Biochemist: The starting design is a 94-residue minibinder against primosomal replication protein N.

The target sequence: MNQEEAAENPNKFGEAGKAGENQFNLTAILVAKSILRYTPAGLPICEFELEHESEQLEASKPRMVKCTVSAVALGVAANQVNGLEVGSLKNWSGFIALRSHKSKSLRFHVCAVREC

The binder sequence: SSSKRRALEKYLKEYEPGLSFPKEEVPLYKRLKQAILDGDVKKVRKLLKKFSKFSLENIYENYVGPPGNKTKKELVDELADFFRKKIYEFLYNN

Folding the sequences together gives this model.
């Protein structure tokens, strides 16, 4: 399907002027977390590291995946992560964005944490 | 002018989601931001000296790039120069 039709159908991409879906879900172990810090607006922020292992199908063939993902949470999610013990296995959901405007490195912005 | 100050403020706000500080340094950043918007280059440097090295590395990474193995003095000097150039670019560039 061509990109032009998708771009001209705003209900497919949500609100006017906003582009498509950016949804990232990961089952992972919390392996490290920072102390709670704060944005300039005073919003709590927690940086942490997630370790993931799974078997995935890629081109119809199984492969093992093991990776560590740099993550960050703000607000309520930051307080939730701050209260978790290192070693906790959870389902993490949110979106992907660059670490900063000047970075090529990605971070997983966690918006929700759920029990497995 | 008022529109130039608003453009600089918009620029700074673009980077604020990536900034993080210990609770006690949040007011310090607010003062730093105001000094930048006021074009007060001398005050910008004075305020930068008051941050912890870790916070200066965070500011540097968000506005400039990887901080590497810079000393606190190097971080202050480079950030002061960076914000001086932004002040000139936004507030005084014709």

How does the binder sit?

Structural biologist: All the structures and binding effects here are inferred by computation, not measured. A binder loop lies along a target strand, with Ser20 hydrogen-bonding to target Arg37 and Phe21 pairing backbones with target Tyr38. Binder Glu16, Leu19, Phe21, Val26 and Tyr29 gather around target Pro40. From the binder's helices, Tyr15, Lys23 and Phe54 meet the target's His101, Tyr38 and Arg37, respectively.

Biochemist: Each trial mutates the best binder so far, the reference, and is compared with it. What happens with Tyr15→Arg and Phe21→Asp, which replace the rings against target His101 and Pro40?

Structural biologist: Predicted affinity falls sharply, and the binder has no reliable placement. Charged groups probably substitute poorly for aromatic packing, though either mutation could be responsible.

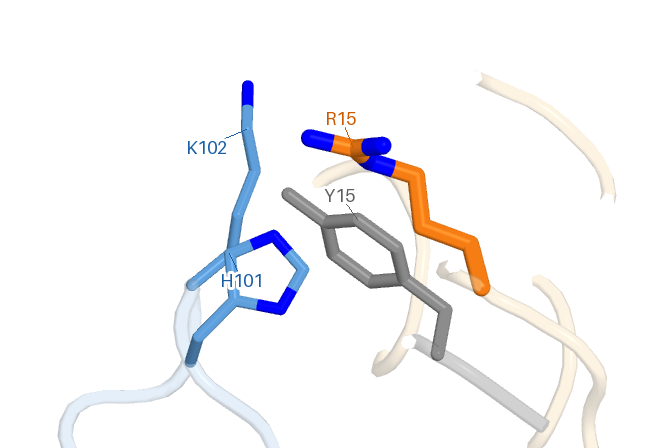
Tyr15→Arg near target His101 and Lys102, with the old side chain gray, the new one orange and target residues blue. The close-ups each come from a single predicted structure, whose polar contacts are dashed; only those that persist from model to model count as bonds in the text.

Biochemist: What about Ser20→Glu with Phe54→Arg?

Structural biologist: Both original residues touch target Arg37, and Ser20 also meets target Ile45. Predicted affinity is about unchanged. Glu20 keeps the Ile45 contact and forms a salt bridge with target Arg107, but sits near target Glu47. Arg54 pairs with that glutamate while lying against target Arg37. Attraction and repulsion may cancel.

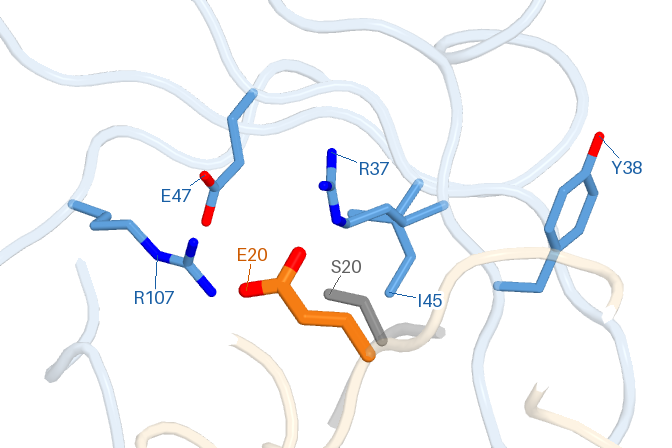
Ser20→Glu among target Arg37, Ile45, Glu47 and Arg107.

Biochemist: And Glu14→Ile, in the first helix?

Structural biologist: Glu14 only grazes target His101. Predicted affinity holds level. Isoleucine rests against that histidine, and binder Val26 reaches target Tyr38, but this extra packing apparently adds little.

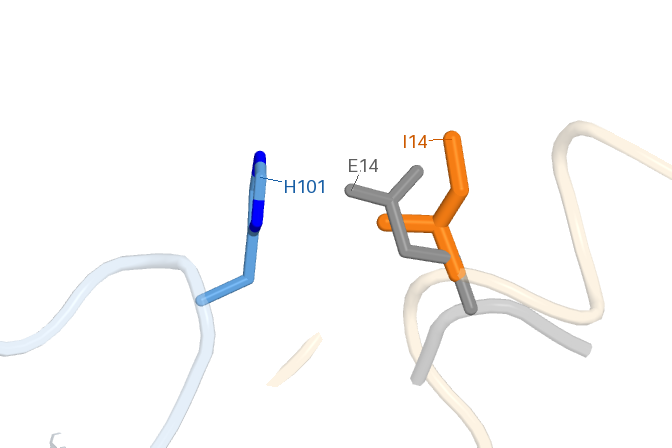
Glu14→Ile beside target His101.

Biochemist: What does Ser20→Lys do, at the loop position touching target Arg37 and Ile45?

Structural biologist: It brings a large predicted loss, with no dependable bound arrangement. A long, positive side chain is plausibly both crowded and repelled near target Arg37 and Arg107.

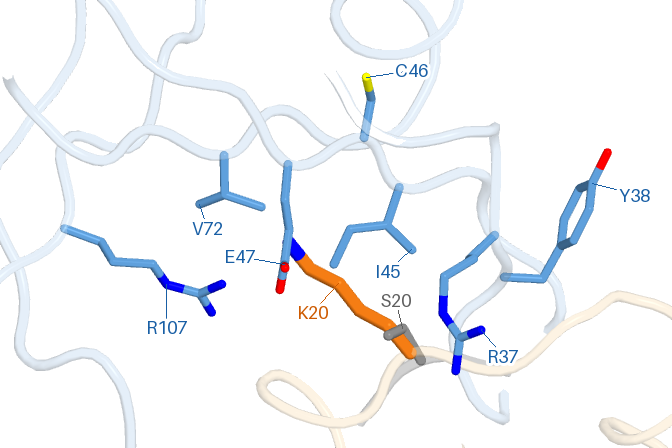
Ser20→Lys overlaid on the earlier design's pose, near target Arg37, Ile45, Glu47 and Arg107.

Biochemist: How do Pro22→Asp and Phe54→Tyr fare?

Structural biologist: Pro22, in the loop, skims target Arg37 and Tyr38, while Phe54, in the fourth helix, leans on that arginine. The pair gives a predicted gain and becomes the reference. Asp22 forms a salt bridge with target Arg37, Tyr54 still lies against it, and binder Ser55 adds a hydrogen bond to it. A more polar surround likely suits the arginine, but neither mutation can take the credit alone.

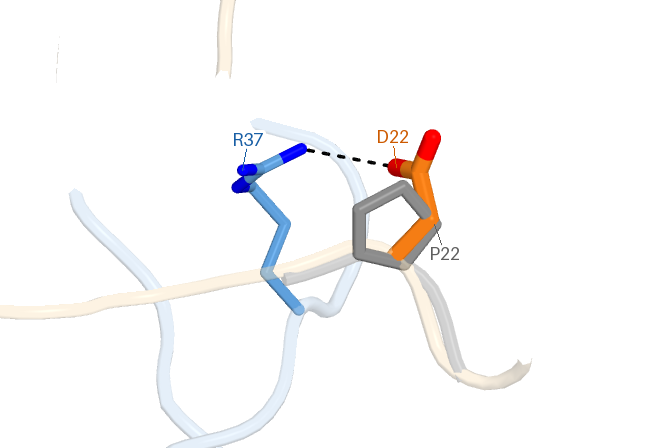
Pro22→Asp beside target Arg37.

Biochemist: From there, what about Lys23→Met and Tyr54→Trp?

Structural biologist: Lys23, in the second helix, rests on target Tyr38, and Tyr54 on target Arg37. Predicted affinity falls. Both replacements keep those contacts, but binder Ser20 and Ser55 lose their hydrogen bonds to the arginine. The larger ring may disturb its surroundings, or losing lysine may be costly.

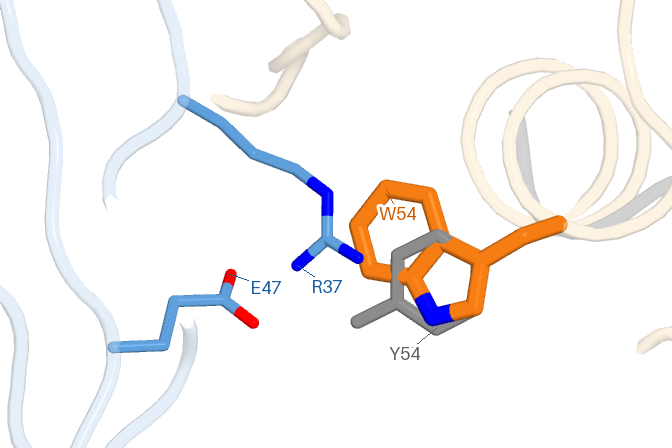
Tyr54→Trp near target Arg37 and Glu47.

Biochemist: And Ser20→Phe together with Gln34→Glu?

Structural biologist: Ser20 contacts target Arg37 and Ile45, whereas Gln34, in the second helix, has no consistent partner on the target. The result is a predicted loss. Glu34 also stays clear. Phe20 lies against target Arg37, Ile45 and Glu47, and contacts appear elsewhere, but the hydrogen bonds from binder Ser20 and Ser55 disappear. The ring may be too bulky here, although the added charge could also matter.

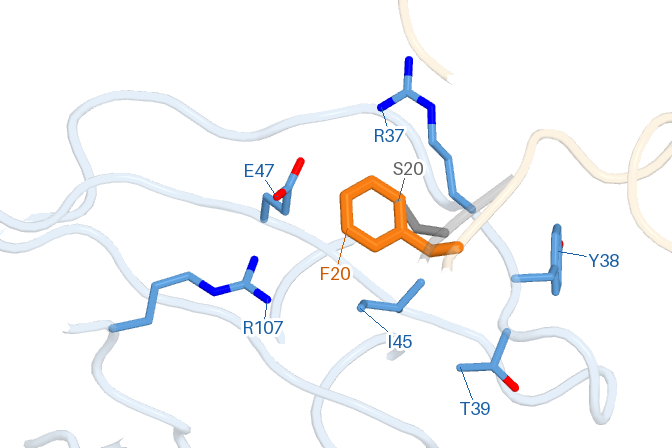
Ser20→Phe among target Arg37, Ile45 and Glu47.

Biochemist: What comes of Asp22→Pro with Lys23→Leu?

Structural biologist: Asp22 pairs with target Arg37, and Lys23 lies along target Tyr38. Here predicted affinity falls. Leucine maintains the tyrosine contact, while proline offers no salt bridge and hardly reaches the target. Removing the acid may hurt, but this trial and the Lys23→Met trial share the loss of lysine, so that is also a candidate.

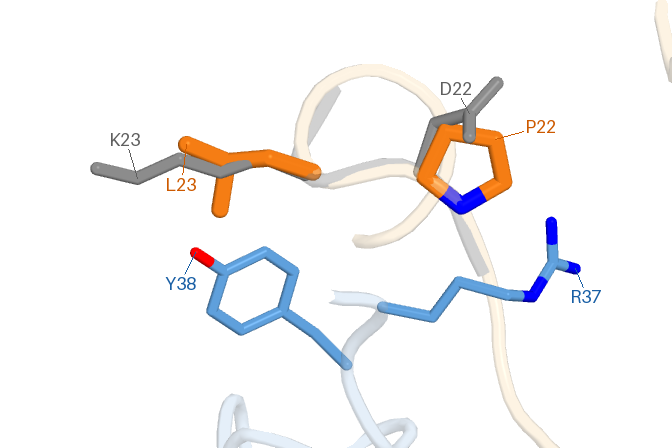
Asp22→Pro and Lys23→Leu beside target Arg37 and Tyr38.

Biochemist: And Asp22→Glu alone, lengthening the acid that pairs with target Arg37?

Structural biologist: There is no appreciable predicted change. Glu22 only brushes target Arg37 and Tyr38, so the salt bridge itself seems dispensable. Nearby negative charge, or simply the absence of proline, may suffice. Asp22 stays.

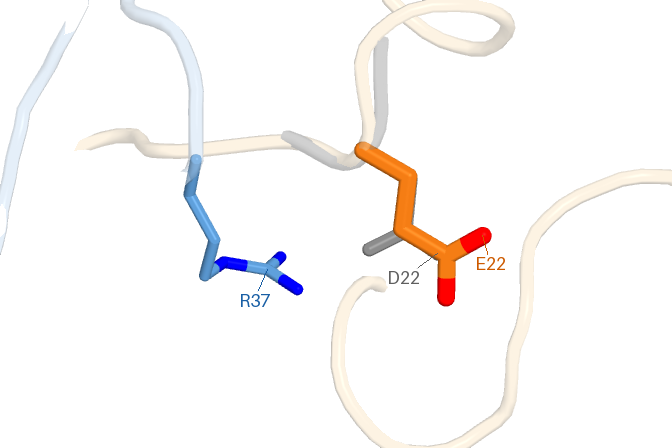
Asp22→Glu near target Arg37.

Biochemist: What about Phe21→Ser plus Glu61→Val?

Structural biologist: Phe21 pairs backbones with target Tyr38 and covers target Pro40; Glu61, in the fourth helix, scarcely reaches target Arg99. The predicted loss is large, and no trustworthy complex emerges. Serine could make the same backbone bond, so I suspect the missing ring, without excluding an effect of Val61.

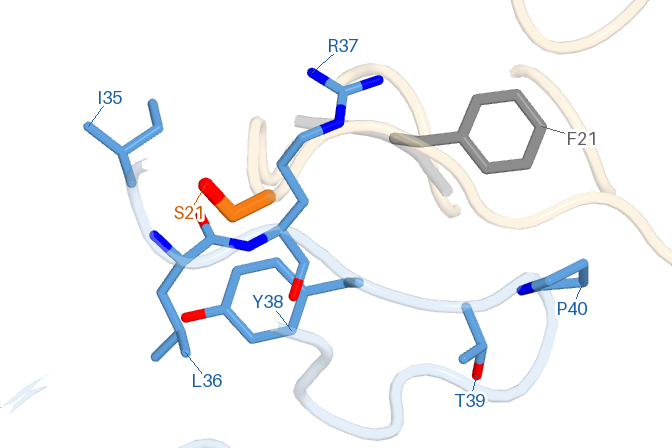
Phe21→Ser overlaid on the earlier design's pose, along target Ile35 through Pro40.

Biochemist: How does Asn62→Thr compare?

Structural biologist: Asn62, also in the fourth helix, skirts target loop residues Arg99, Ser100 and Lys102. Predicted affinity stays much the same. Thr62 gains a hydrogen bond involving backbone with target Ser100, which may merely replace a bond to water.

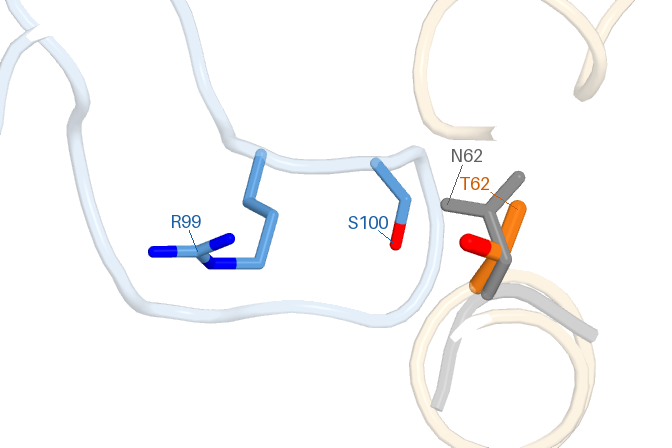
Asn62→Thr near target Arg99 and Ser100.

Biochemist: And Leu19→Arg, in the binder's loop?

Structural biologist: Leu19 sits against target Pro40. Predicted affinity falls steeply, leaving the binder's position uncertain. This single mutation suggests that the proline's nonpolar ring needs a hydrophobic neighbor here and tolerates a charged one poorly.

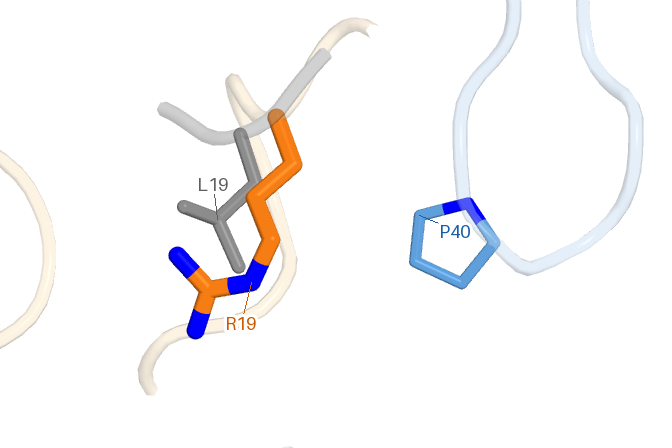
Leu19→Arg beside target Pro40.

Biochemist: What happens with Phe21→Ile and Glu25→Thr?

Structural biologist: Phe21 engages target Tyr38 and Pro40, while Glu25, in the second helix, lies at the fringe of target Arg37. A large predicted loss follows, without a convincing bound structure. Hydrophobicity alone may not replace the flat ring, though removing an acid near the arginine could contribute.

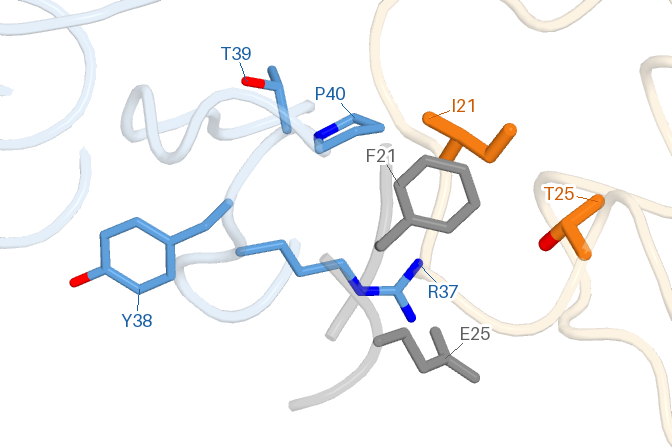
Phe21→Ile and Glu25→Thr near target Arg37, Tyr38 and Pro40.

Biochemist: And Val64→Leu, in the fourth helix?

Structural biologist: Val64 makes only glancing contact with target Lys102. Predicted affinity is essentially unmoved. Leucine finds no lasting contact, so this position probably contributes little.

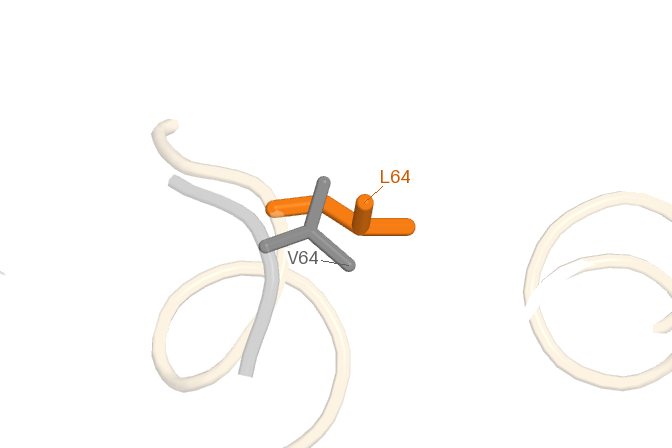
Val64→Leu, with no target residue close enough to draw.

Biochemist: What about Gly18→Met with Tyr63→Met?

Structural biologist: Gly18, in the loop, hardly touches target Arg99 and Arg107, and Tyr63, in the fourth helix, grazes target Lys102. Predicted affinity rises, making this the reference. Met18 reaches Leu74 and His109 on the target's strands, while Met63 remains peripheral. Binder Val26 gains contact with target Pro40, and binder Tyr15 loses contact with target Lys102. Methionine covering surface that glycine cannot reach is the likelier explanation, although the mutations are not separated.

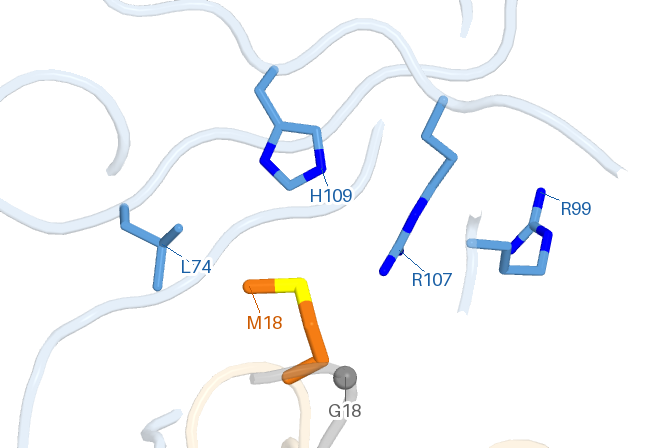
Gly18→Met among target Leu74, Arg99, Arg107 and His109.

Biochemist: How do Phe21→Tyr and Lys23→Gly do on that background?

Structural biologist: Both original residues contact target Tyr38, and Phe21 also meets target Pro40. They give way at a large predicted loss. Tyr21 keeps the backbone bond and proline contact, but Gly23 nearly loses the target tyrosine. Binder Met18 leaves target Leu74, and binder Ser20 stops hydrogen-bonding to target Arg37. Glycine may loosen the helix and its packing, or the added hydroxyl may shift the loop.

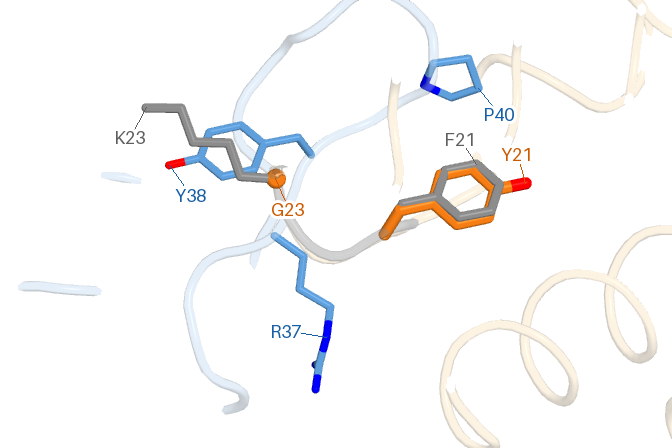
Phe21→Tyr and Lys23→Gly near target Arg37, Tyr38 and Pro40.

Biochemist: And Ser20→Ala?

Structural biologist: In the reference, Ser20 hydrogen-bonds to target Arg37 and touches target Ile45. The mutation yields a predicted gain and is kept. Ala20 nestles against both without those bonds, and binder Ser55 also loses its bond to the arginine, while binder Met18 extends to target Val72. A small side chain may let the loop settle more snugly, with fit outweighing hydrogen bonding.

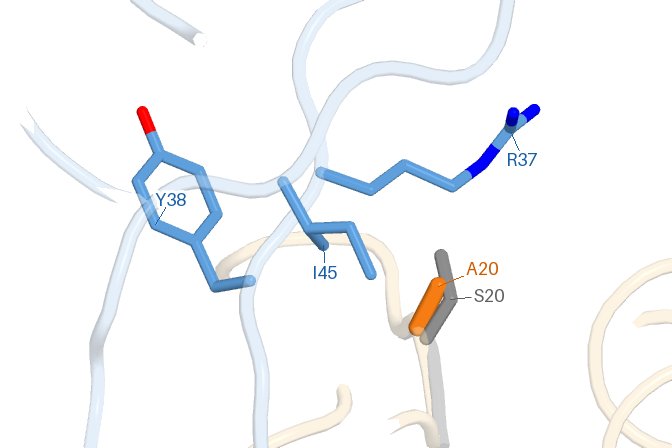
Ser20→Ala beside target Arg37, Tyr38 and Ile45.

Biochemist: Which design comes out best overall?

Structural biologist: The one carrying Gly18→Met, Ser20→Ala, Pro22→Asp, Phe54→Tyr and Tyr63→Met. It shows a large predicted gain over the start, with a confidently modelled interface.

Its sequence: SSSKRRALEKYLKEYEPMLAFDKEEVPLYKRLKQAILDGDVKKVRKLLKKFSKYSLENIYENMVGPPGNKTKKELVDELADFFRKKIYEFLYNN

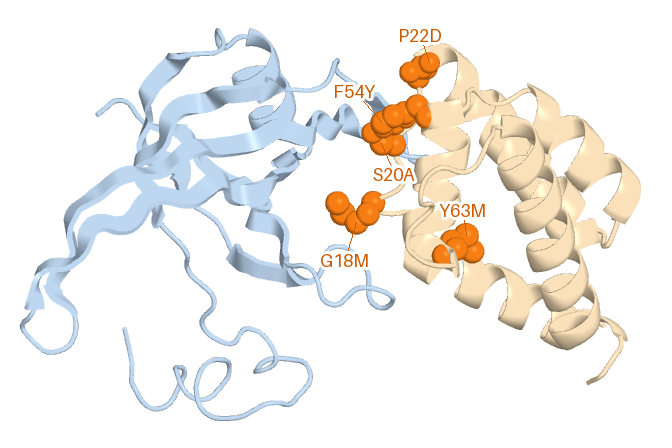
The final complex, with the target pale blue, the binder pale orange and side chains that differ from the start as orange spheres.

Biochemist: So what does this target want from a binder?

Structural biologist: The predictions favor a loop that pairs backbones with target Tyr38 and sets hydrophobic side chains, binder Leu19 and Phe21, against target Pro40. They favor a small residue at binder position 20, with alanine the best tried, and probably a long nonpolar one at 18, reaching target Val72, Leu74 and His109.

Around target Arg37, the favored combination is an acid at binder position 22 and tyrosine at 54, which in the final design also hydrogen-bonds to target Glu47. Flanking this core, binder Tyr15 meets target His101, binder Lys23 lies on target Tyr38, and binder Glu61 pairs with target Arg99.

On the binder, the predictions argue against arginine at 19 and against lysine, and probably bulky rings, at 20. Every trial replacing Tyr15, Phe21 or Lys23 gives a predicted loss, always alongside another mutation, so keeping them is prudent though their separate contributions are unresolved. The mutations tried at peripheral positions 14, 62 and 64 offer little, even where they add a contact.